Nanobody variants against a lipocalin-like domain-containing protein from Cytophagales

Target sequence: MKTLRFPLYLALGAAALLSSCKKDKDKDEVKPKTKTELLTDKSWMMTAQTITPGLRTSSGEVVTDLYAQMDACDQDDLLQFAKPDGYTLNEGATKCNPNGPQSYPGTWSFGSNESTLTLKLGNQDPNTYTVQEISDNTMRLTESGTSGGTSYTITYTFSKR

Starting nanobody, numbered sequentially along the chain: QVQLVESGGGLVQAGGSLRLSCAASGSISGYYSMGWYRQAPGKQRELVATIFSDGSTNYADSVKGRFTISRDNAKNTVYLQMNSLKPEDTAVYYCRHRNPTNIGTRDYWGQGTQVTVSS

Predicted complex (target, then binder):
């Protein structure tokens, strides 16, 4: 049995759902928002982070809820996306380091017919996440990896703010 | 992957001192912060001290002036010097390492080391 405590985050998956607009006007057409418009129109705050299969701790407990492991100062972080490719990780209302910067700049891009989202902050290696959903109110991304020969998936859920 | 191992806990009389160490292994070439948390029986885990990558520190009010966090980057080790220990400092002490990711942070936690301060 391998004991892992929050070692890795990686992605998989498919499909943003666009909400169907109610069409009730003969004179004006309401076009569905593109994935880029949905991604970039407001900030995103994480509301859930889960790992499948769960991590077994050294005490034998199985952990699936990684969001509960985050400090409150990390839980109010905002992901901000600007056209054409600007990405900002903003510390939100509270900073874990009160003397640190309010935000960290980077870049974003879609790939694979908008089924993947690649993020890069500063000098870090980029990560590519699978887009499970981008809608008016929800973004869901996944990543997958292998630890000790066991495959796992981490699912991130965000709401607009 | 990063693994953290705490050491240096034990039993000490009130007024005494202990030095905790947290050795990190694995790929740790970037971090936002390293720190110490503690959890006493029946209580929530609480922050004790944090040292950030820019060298700045933050301490819980209950330990200011008595505890000092420091690091040795060459050894990938963070320390907590605990002086003037009180019975209310009795707890399991956990080391934490926060690393940046492109979507936020990744946290690593140690297994904990017991500190017991007798009156």
């Amino acid at each position: 049995m391998k004991t892992l405590r929050f070692p890795l985050y990686l992605a998989l998956g498919a499909a943003a759902l666009l909400s169907s607009c109610k069409k009730d006007k003969d004179k004006d057409e309401v076009k569905p928002k593109t994935k880029t418009e949905l991604l970039t129109d407001k900030s995103w705050m994480m509301t859930a982070q889960t790992i499948t299969p769960g991590l077994r701790t050294s005490s034998g407990e199985v952990v699936t809820d990684l969001y509960a492991q985050m400090d409150a100062c990390d839980q109010d972080d905002l992901l901000q996306f600007a056209k054409p490719d600007g990405y900002t990780l903003n510390e939100g209302a509270t900073k874990c380091n009160p003397n640190g910067p309010q935000s960290y700049p980077g870049t974003w891009s879609f790939g694979s017919n908008e089924s993947t989202l690649t993020l890069k902050l500063g000098n870090q290696d980029p990560n590519t996440y699978t887009v499970q959903e981008i809608s008016d109110n929800t973004m869901r991304l996944t990543e997958s990896g292998t630890s000790g020969g066991t495959s796992y998936t981490i699912t991130y859920t965000f709401s607009k703010r | 992957q990063v693994q953290l191992v705490e050491s240096g806990g034990g039993l000490v009389q009130a007024g005494g001192s202990l030095r905790l160490s947290c050795a990190a292994s694995g790929s740790i070439s970037g971090y936002y912060s390293m720190g110490w948390y503690r959890q006493a029986p029946g209580k929530q885990r609480e922050l004790v001290a944090t040292i950030f990558s820019d060298g700045s520190t933050n301490y819980a009010d209950s330990v200011k002036g008595r505890f000092t966090i420091s690091r040795d980057n060459a050894k990938n080790t963070v320390y907590l010097q605990m002086n003037s220990l009180k019975p209310e400092d009795t707890a399991v002490y956990y080391c934490r390492h926060r690393n940046p990711t492109n979507i936020g942070t990744r946290d690593y936690w140690g297994q904990g080391t017991q500190v017991t301060v007798s009156s």

All structures and binding effects described here are computed, and none is measured.

Variant 1. R96H, in the binder's CDR3, is a predicted loss against the starting design. Arg96 forms a salt bridge with target Asp71, whereas the histidine variant cannot be placed on the target reliably. Histidine is shorter and mostly uncharged at neutral pH, so it probably cannot maintain that pairing. The starting design remains the running best.

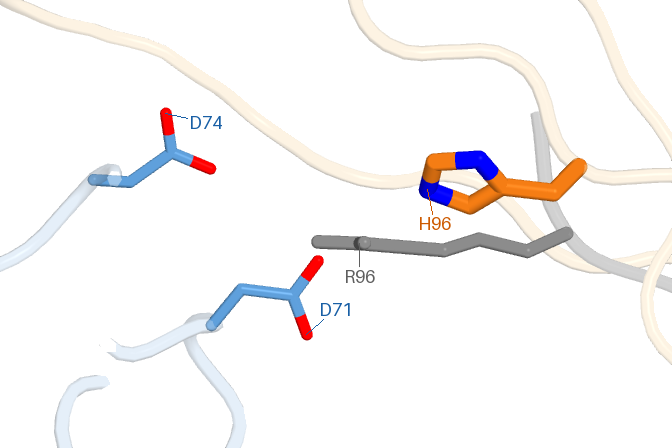
R96H beside target Asp71 and Asp74, with the old side chain in gray, the new one in orange and target residues in blue. Throughout, dashed lines are the polar contacts of just the one model drawn; the text counts only contacts that most of the models share.

Variant 2. With T101V in CDR3, the nanobody is expected to be a weaker binder. Thr101 only grazes target Leu121 and Gln124. Valine is similar in size, with a methyl in place of the hydroxyl, yet the modelled binding arrangement becomes uncertain. Such faint original contacts do not explain the result, and threonine stays.

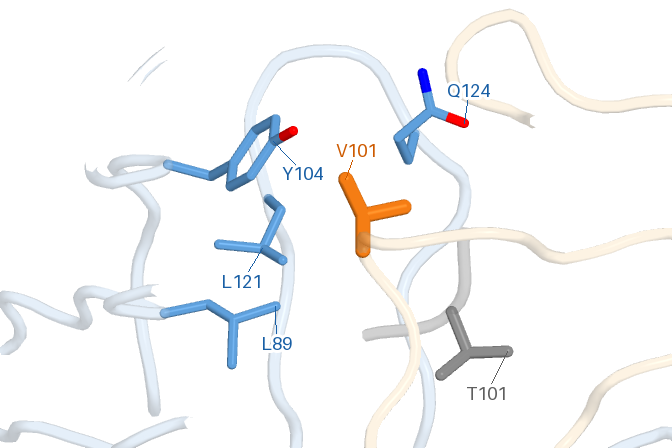
T101V with target Leu89, Tyr104, Leu121 and Gln124.

Variant 3. The CDR3 change R98Y gives a predicted loss. Arg98 pairs with target Asp74 and rests against target Cys96, while tyrosine leaves no dependable model of the complex. An aromatic ring offers packing surface but no positive charge, which suggests that the salt bridge matters here. Arg98 is retained.

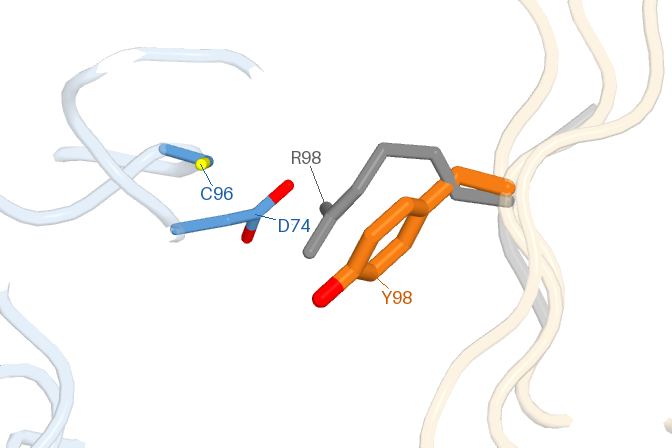
R98Y superimposed on the earlier design's pose, near target Asp74 and Cys96.

Variant 4. F52K, in CDR2, is expected to make a weaker binder. The ring of Phe52 lies against target Cys96 and Asn97, both in a loop. With lysine, it is unclear how the nanobody sits. A flexible, charged chain is probably a poor substitute for that flat surface, and the change is dropped.

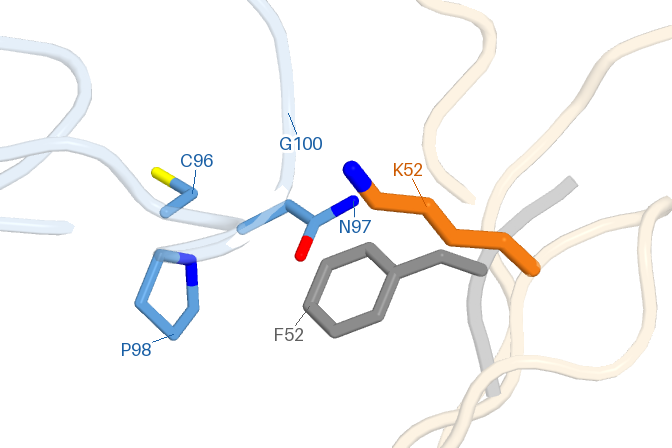
F52K overlaid on the earlier design's pose, with target Cys96, Asn97, Pro98 and Gly100.

Variant 5. S56G, in CDR2, brings a predicted gain. Ser56 brushes target Asn97 and Asn99, and glycine makes no lasting contact with the target, so the contacts do not account for the improvement. Glycine permits backbone angles that other residues disfavor and may ease the CDR2 turn, though this is conjecture. The S56G design becomes the running best.

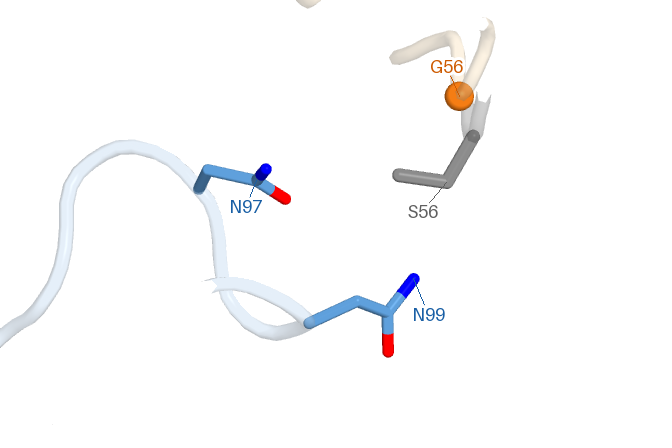
S56G next to target Asn97 and Asn99.

Variant 6. Y32A, in CDR1, comes out as a predicted loss. Tyr32 packs against target Tyr104, while alanine has no consistent partner, and the nanobody shifts. Binder Tyr31 now meets target Tyr104 and Leu121, and binder Ser29 hydrogen-bonds to target Gln124. Meanwhile, binder Phe52, Asp54 and Pro100 lose their respective contacts with target Cys96, Asn97 and Gln124. The ring appears to help orient this design, and Tyr32 stays.

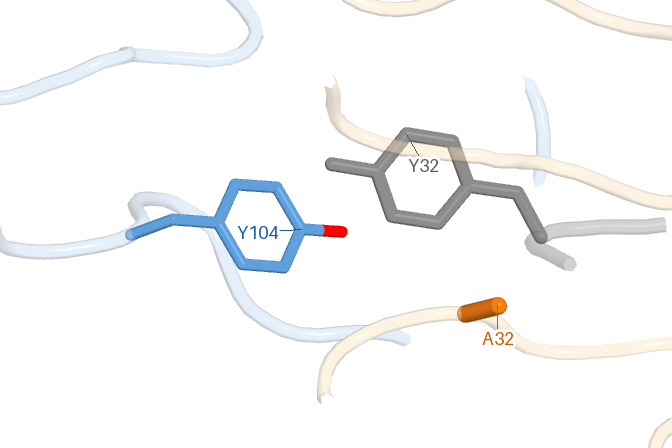
Y32A with target Tyr104.

Variant 7. With P100R in CDR3, the design is expected to be a stronger binder. Pro100 simply rests on target Gln124. Arginine forms salt bridges with target Asp77 and Glu91 and lies along target Leu89, Tyr104 and Leu121. Its hydrocarbon stem and charged tip seem well matched to this mix of nonpolar and acidic groups. Binder Arg98 also gains a salt bridge to target Asp71, and binder Asp107 no longer sits close to the like charge of target Asp74. P100R joins S56G in the running best.

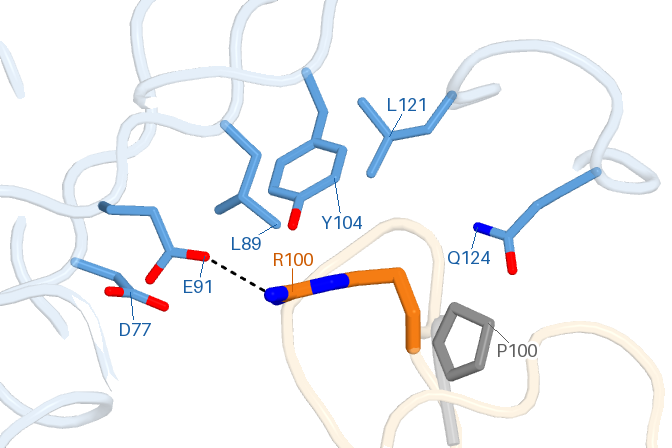
P100R among target Asp77, Leu89, Glu91, Tyr104, Leu121 and Gln124.

Variant 8. For F52S in CDR2, the result is a predicted loss. Phenylalanine covers target Cys96 and Asn97, but serine scarcely reaches Asn97, and binder Asp54 loses its hydrogen bond to that residue. New packing between binder Tyr31 and target Gln124 evidently does not compensate. Together with the lysine result, this points to a need for a broad nonpolar side chain. Phe52 is kept.

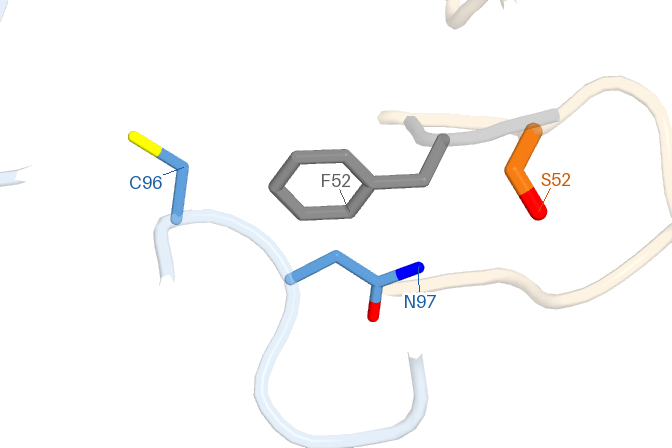
F52S beside target Cys96 and Asn97.

Variant 9. R98M, in CDR3, is expected to yield a weaker binder. In the running best, Arg98 bridges to both target Asp71 and Asp74. Methionine is long but neutral and makes only glancing contact with Asp71. Elsewhere, binder Gln111 gains a backbone hydrogen bond with target Ser58. Since both tyrosine and methionine fall short at position 98, charge is the likely requirement, and arginine remains.

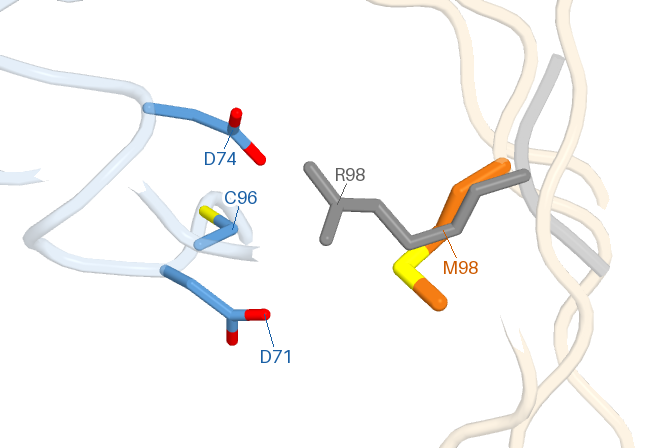
R98M with target Asp71, Asp74 and Cys96.

Variant 10. R100H, in CDR3, produces a large predicted loss. Histidine keeps the packing on target Tyr104, hydrogen-bonds to target Glu91 and makes a backbone hydrogen bond with target Gln124. However, arginine's salt bridges to target Asp77 and Glu91 disappear, as does its packing on target Leu89 and Leu121. In CDR2, binder Phe52 parts from target Cys96, and binder Asp54 loses its bond to target Asn97. Hydrogen bonding apparently cannot replace arginine's charge and reach, so the running best is unchanged.

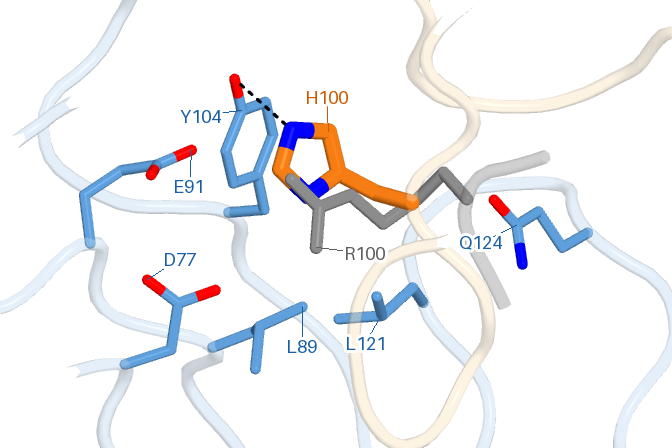
R100H among target Asp77, Leu89, Glu91, Tyr104, Leu121 and Gln124.

Variant 11. The CDR3 combination N102D+T105V+D107I is a predicted gain. Like asparagine, Asp102 has a backbone hydrogen bond with target Tyr87 and a hydrogen bond to target Asn127. It gives up bonds to target Gln124 and the backbone of target Leu119, Leu121 and Asp125, but adds one to target Tyr129 and nestles among Leu119, Leu121, Asn127 and Tyr129. Where Thr105 only skims target Asp74, Val105 packs against it and target Met70, with a backbone hydrogen bond to target Gln49. Ile107 settles against target Gln69, which Asp107 hardly reaches. Binder Arg100 adds a salt bridge to target Asp74, and binder Arg98 packs against that aspartate while losing its bridge to target Asp71. Removing the negative charge at 107 may suit this acidic region, but no single change can be credited. All three enter the running best.

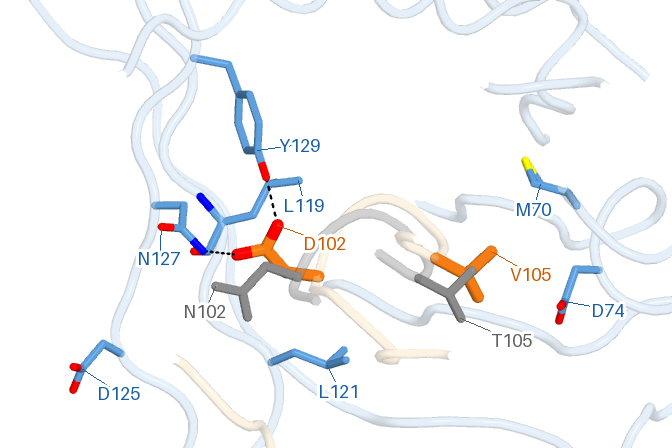
N102D and T105V with target Met70, Asp74, Leu119, Leu121, Asp125, Asn127 and Tyr129.

Variant 12. The reversion V105T leaves predicted binding about level. Threonine retains the backbone bond with target Gln49 and the packing on target Asp74, exchanging contact with target Met70 for a hydrogen bond to Asp74. Binder Tyr31 and Ile103 pick up target Leu121 and Leu141, respectively, while binder Arg98 stops packing against Asp74. Either small branched residue seems to fit, so the preceding gain probably owes more to N102D, D107I or both. Val105 is carried forward.

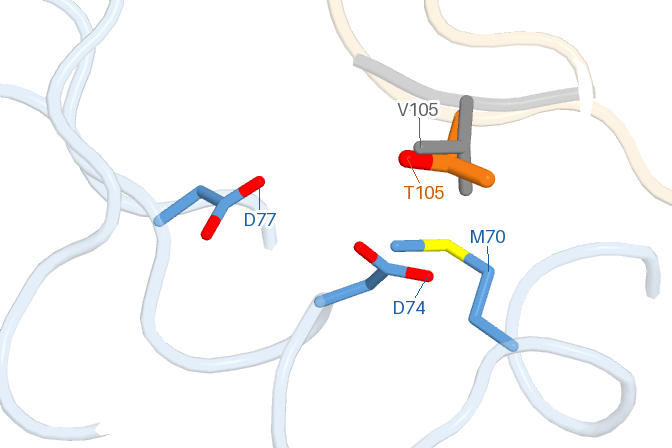
V105T near target Met70, Asp74 and Asp77.

Variant 13. With R100Y+D102M+R106Y in CDR3, the nanobody is expected to be a much weaker binder. Tyr100 still lies against target Leu89 and Tyr104, but a hydrogen bond to target Glu91 replaces the salt bridges to target Asp74, Asp77 and Glu91. Met102 keeps the backbone bond with target Tyr87 and much of the packing, without the hydrogen bonds to target Asn127 and Tyr129. Tyr106 preserves contact with target Ile154 and adds target Leu66, and binder Ile103 reaches target Leu79. The lost polar interactions probably outweigh the added packing, in line with R100H, although the three effects cannot be separated. None of the changes is kept.

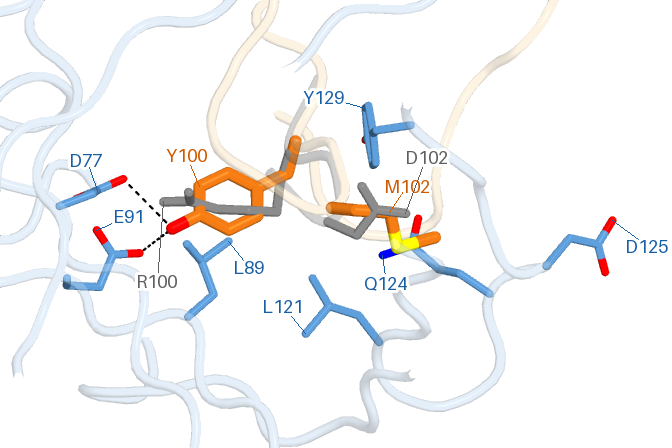
D102M and R100Y with target Asp77, Leu89, Glu91, Leu121, Gln124, Asp125 and Tyr129.

Variant 14. N99L, in CDR3, results in a predicted gain. Neither asparagine nor leucine holds a persistent contact with the target. Elsewhere, binder Tyr31 gains packing on target Pro101, while binder Arg98 loses packing on target Asp74 and binder Val105 loses its backbone bond with target Gln49. These shifts offer no clear explanation, though leucine may influence the loop's own shape. The running best takes on N99L.

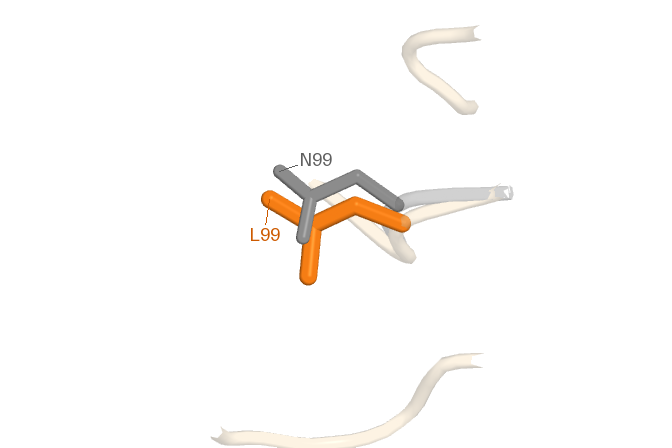
N99L, with no target residue near enough to be drawn.

Variant 15. D102G, in CDR3, is expected to give a weaker binder. The backbone hydrogen bond with target Tyr87 survives, but glycine loses the packing on target Leu119, Leu121, Asn127 and Tyr129, along with the hydrogen bonds to the last two. Binder Arg100 gains packing on target Leu121 and a backbone bond with target Gln124, and binder Tyr31 leaves target Pro101. The side chain at 102 thus appears to contribute beyond the backbone anchor, and Asp102 stays.

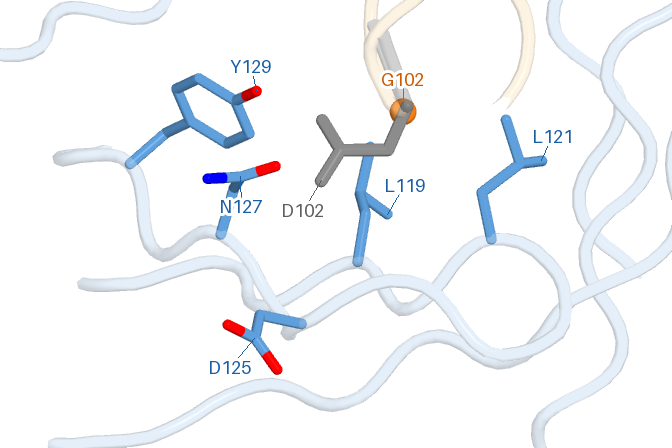
D102G with target Leu119, Leu121, Asp125, Asn127 and Tyr129.

The best design overall is variant 14, which carries S56G+N99L+P100R+N102D+T105V+D107I. It is expected to be a far stronger binder than the starting nanobody, and its interface is predicted with confidence.

Final sequence: QVQLVESGGGLVQAGGSLRLSCAASGSISGYYSMGWYRQAPGKQRELVATIFSDGGTNYADSVKGRFTISRDNAKNTVYLQMNSLKPEDTAVYYCRHRLRTDIGVRIYWGQGTQVTVSS

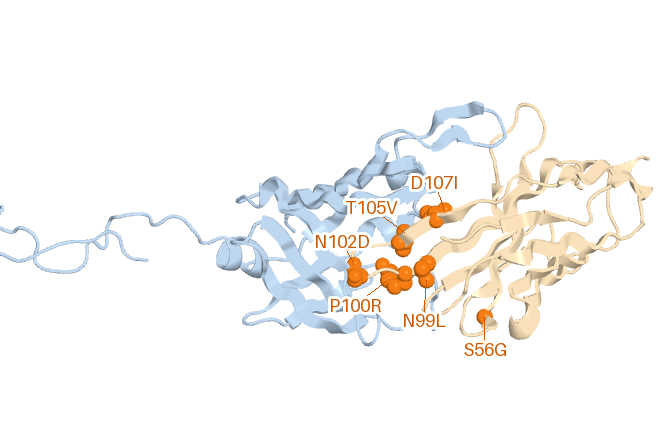
The final complex, with the target in pale blue, the binder in pale orange and side chains that differ from the start as orange spheres.

The predictions favor a CDR3 that presents long, positive side chains to the target's acidic residues: Arg96 to Asp71, Arg98 to Asp74, and Arg100 to Asp74, Asp77 and Glu91. At binder position 102, they favor a side chain that both packs and hydrogen-bonds, as aspartate does with target Asn127 and Tyr129.

Nonpolar contacts complete the modelled interface. Binder Phe52 sets a ring against target Cys96 and Asn97, and binder Tyr31 meets target Pro101 and Tyr104. Binder Ile103, which is never varied, lies among target Leu119, Tyr129, Tyr156 and Phe158, while binder Ile107 covers target Gln69 and Met70. Binder position 105 accepts valine or threonine, and Gly56 and Leu99 are favored for reasons the contacts leave open.

On the binder, the predictions argue against replacing the arginines at 96, 98 and 100 with neutral residues, putting lysine or serine at 52, trimming Tyr32 or Asp102, and exchanging Thr101 for valine.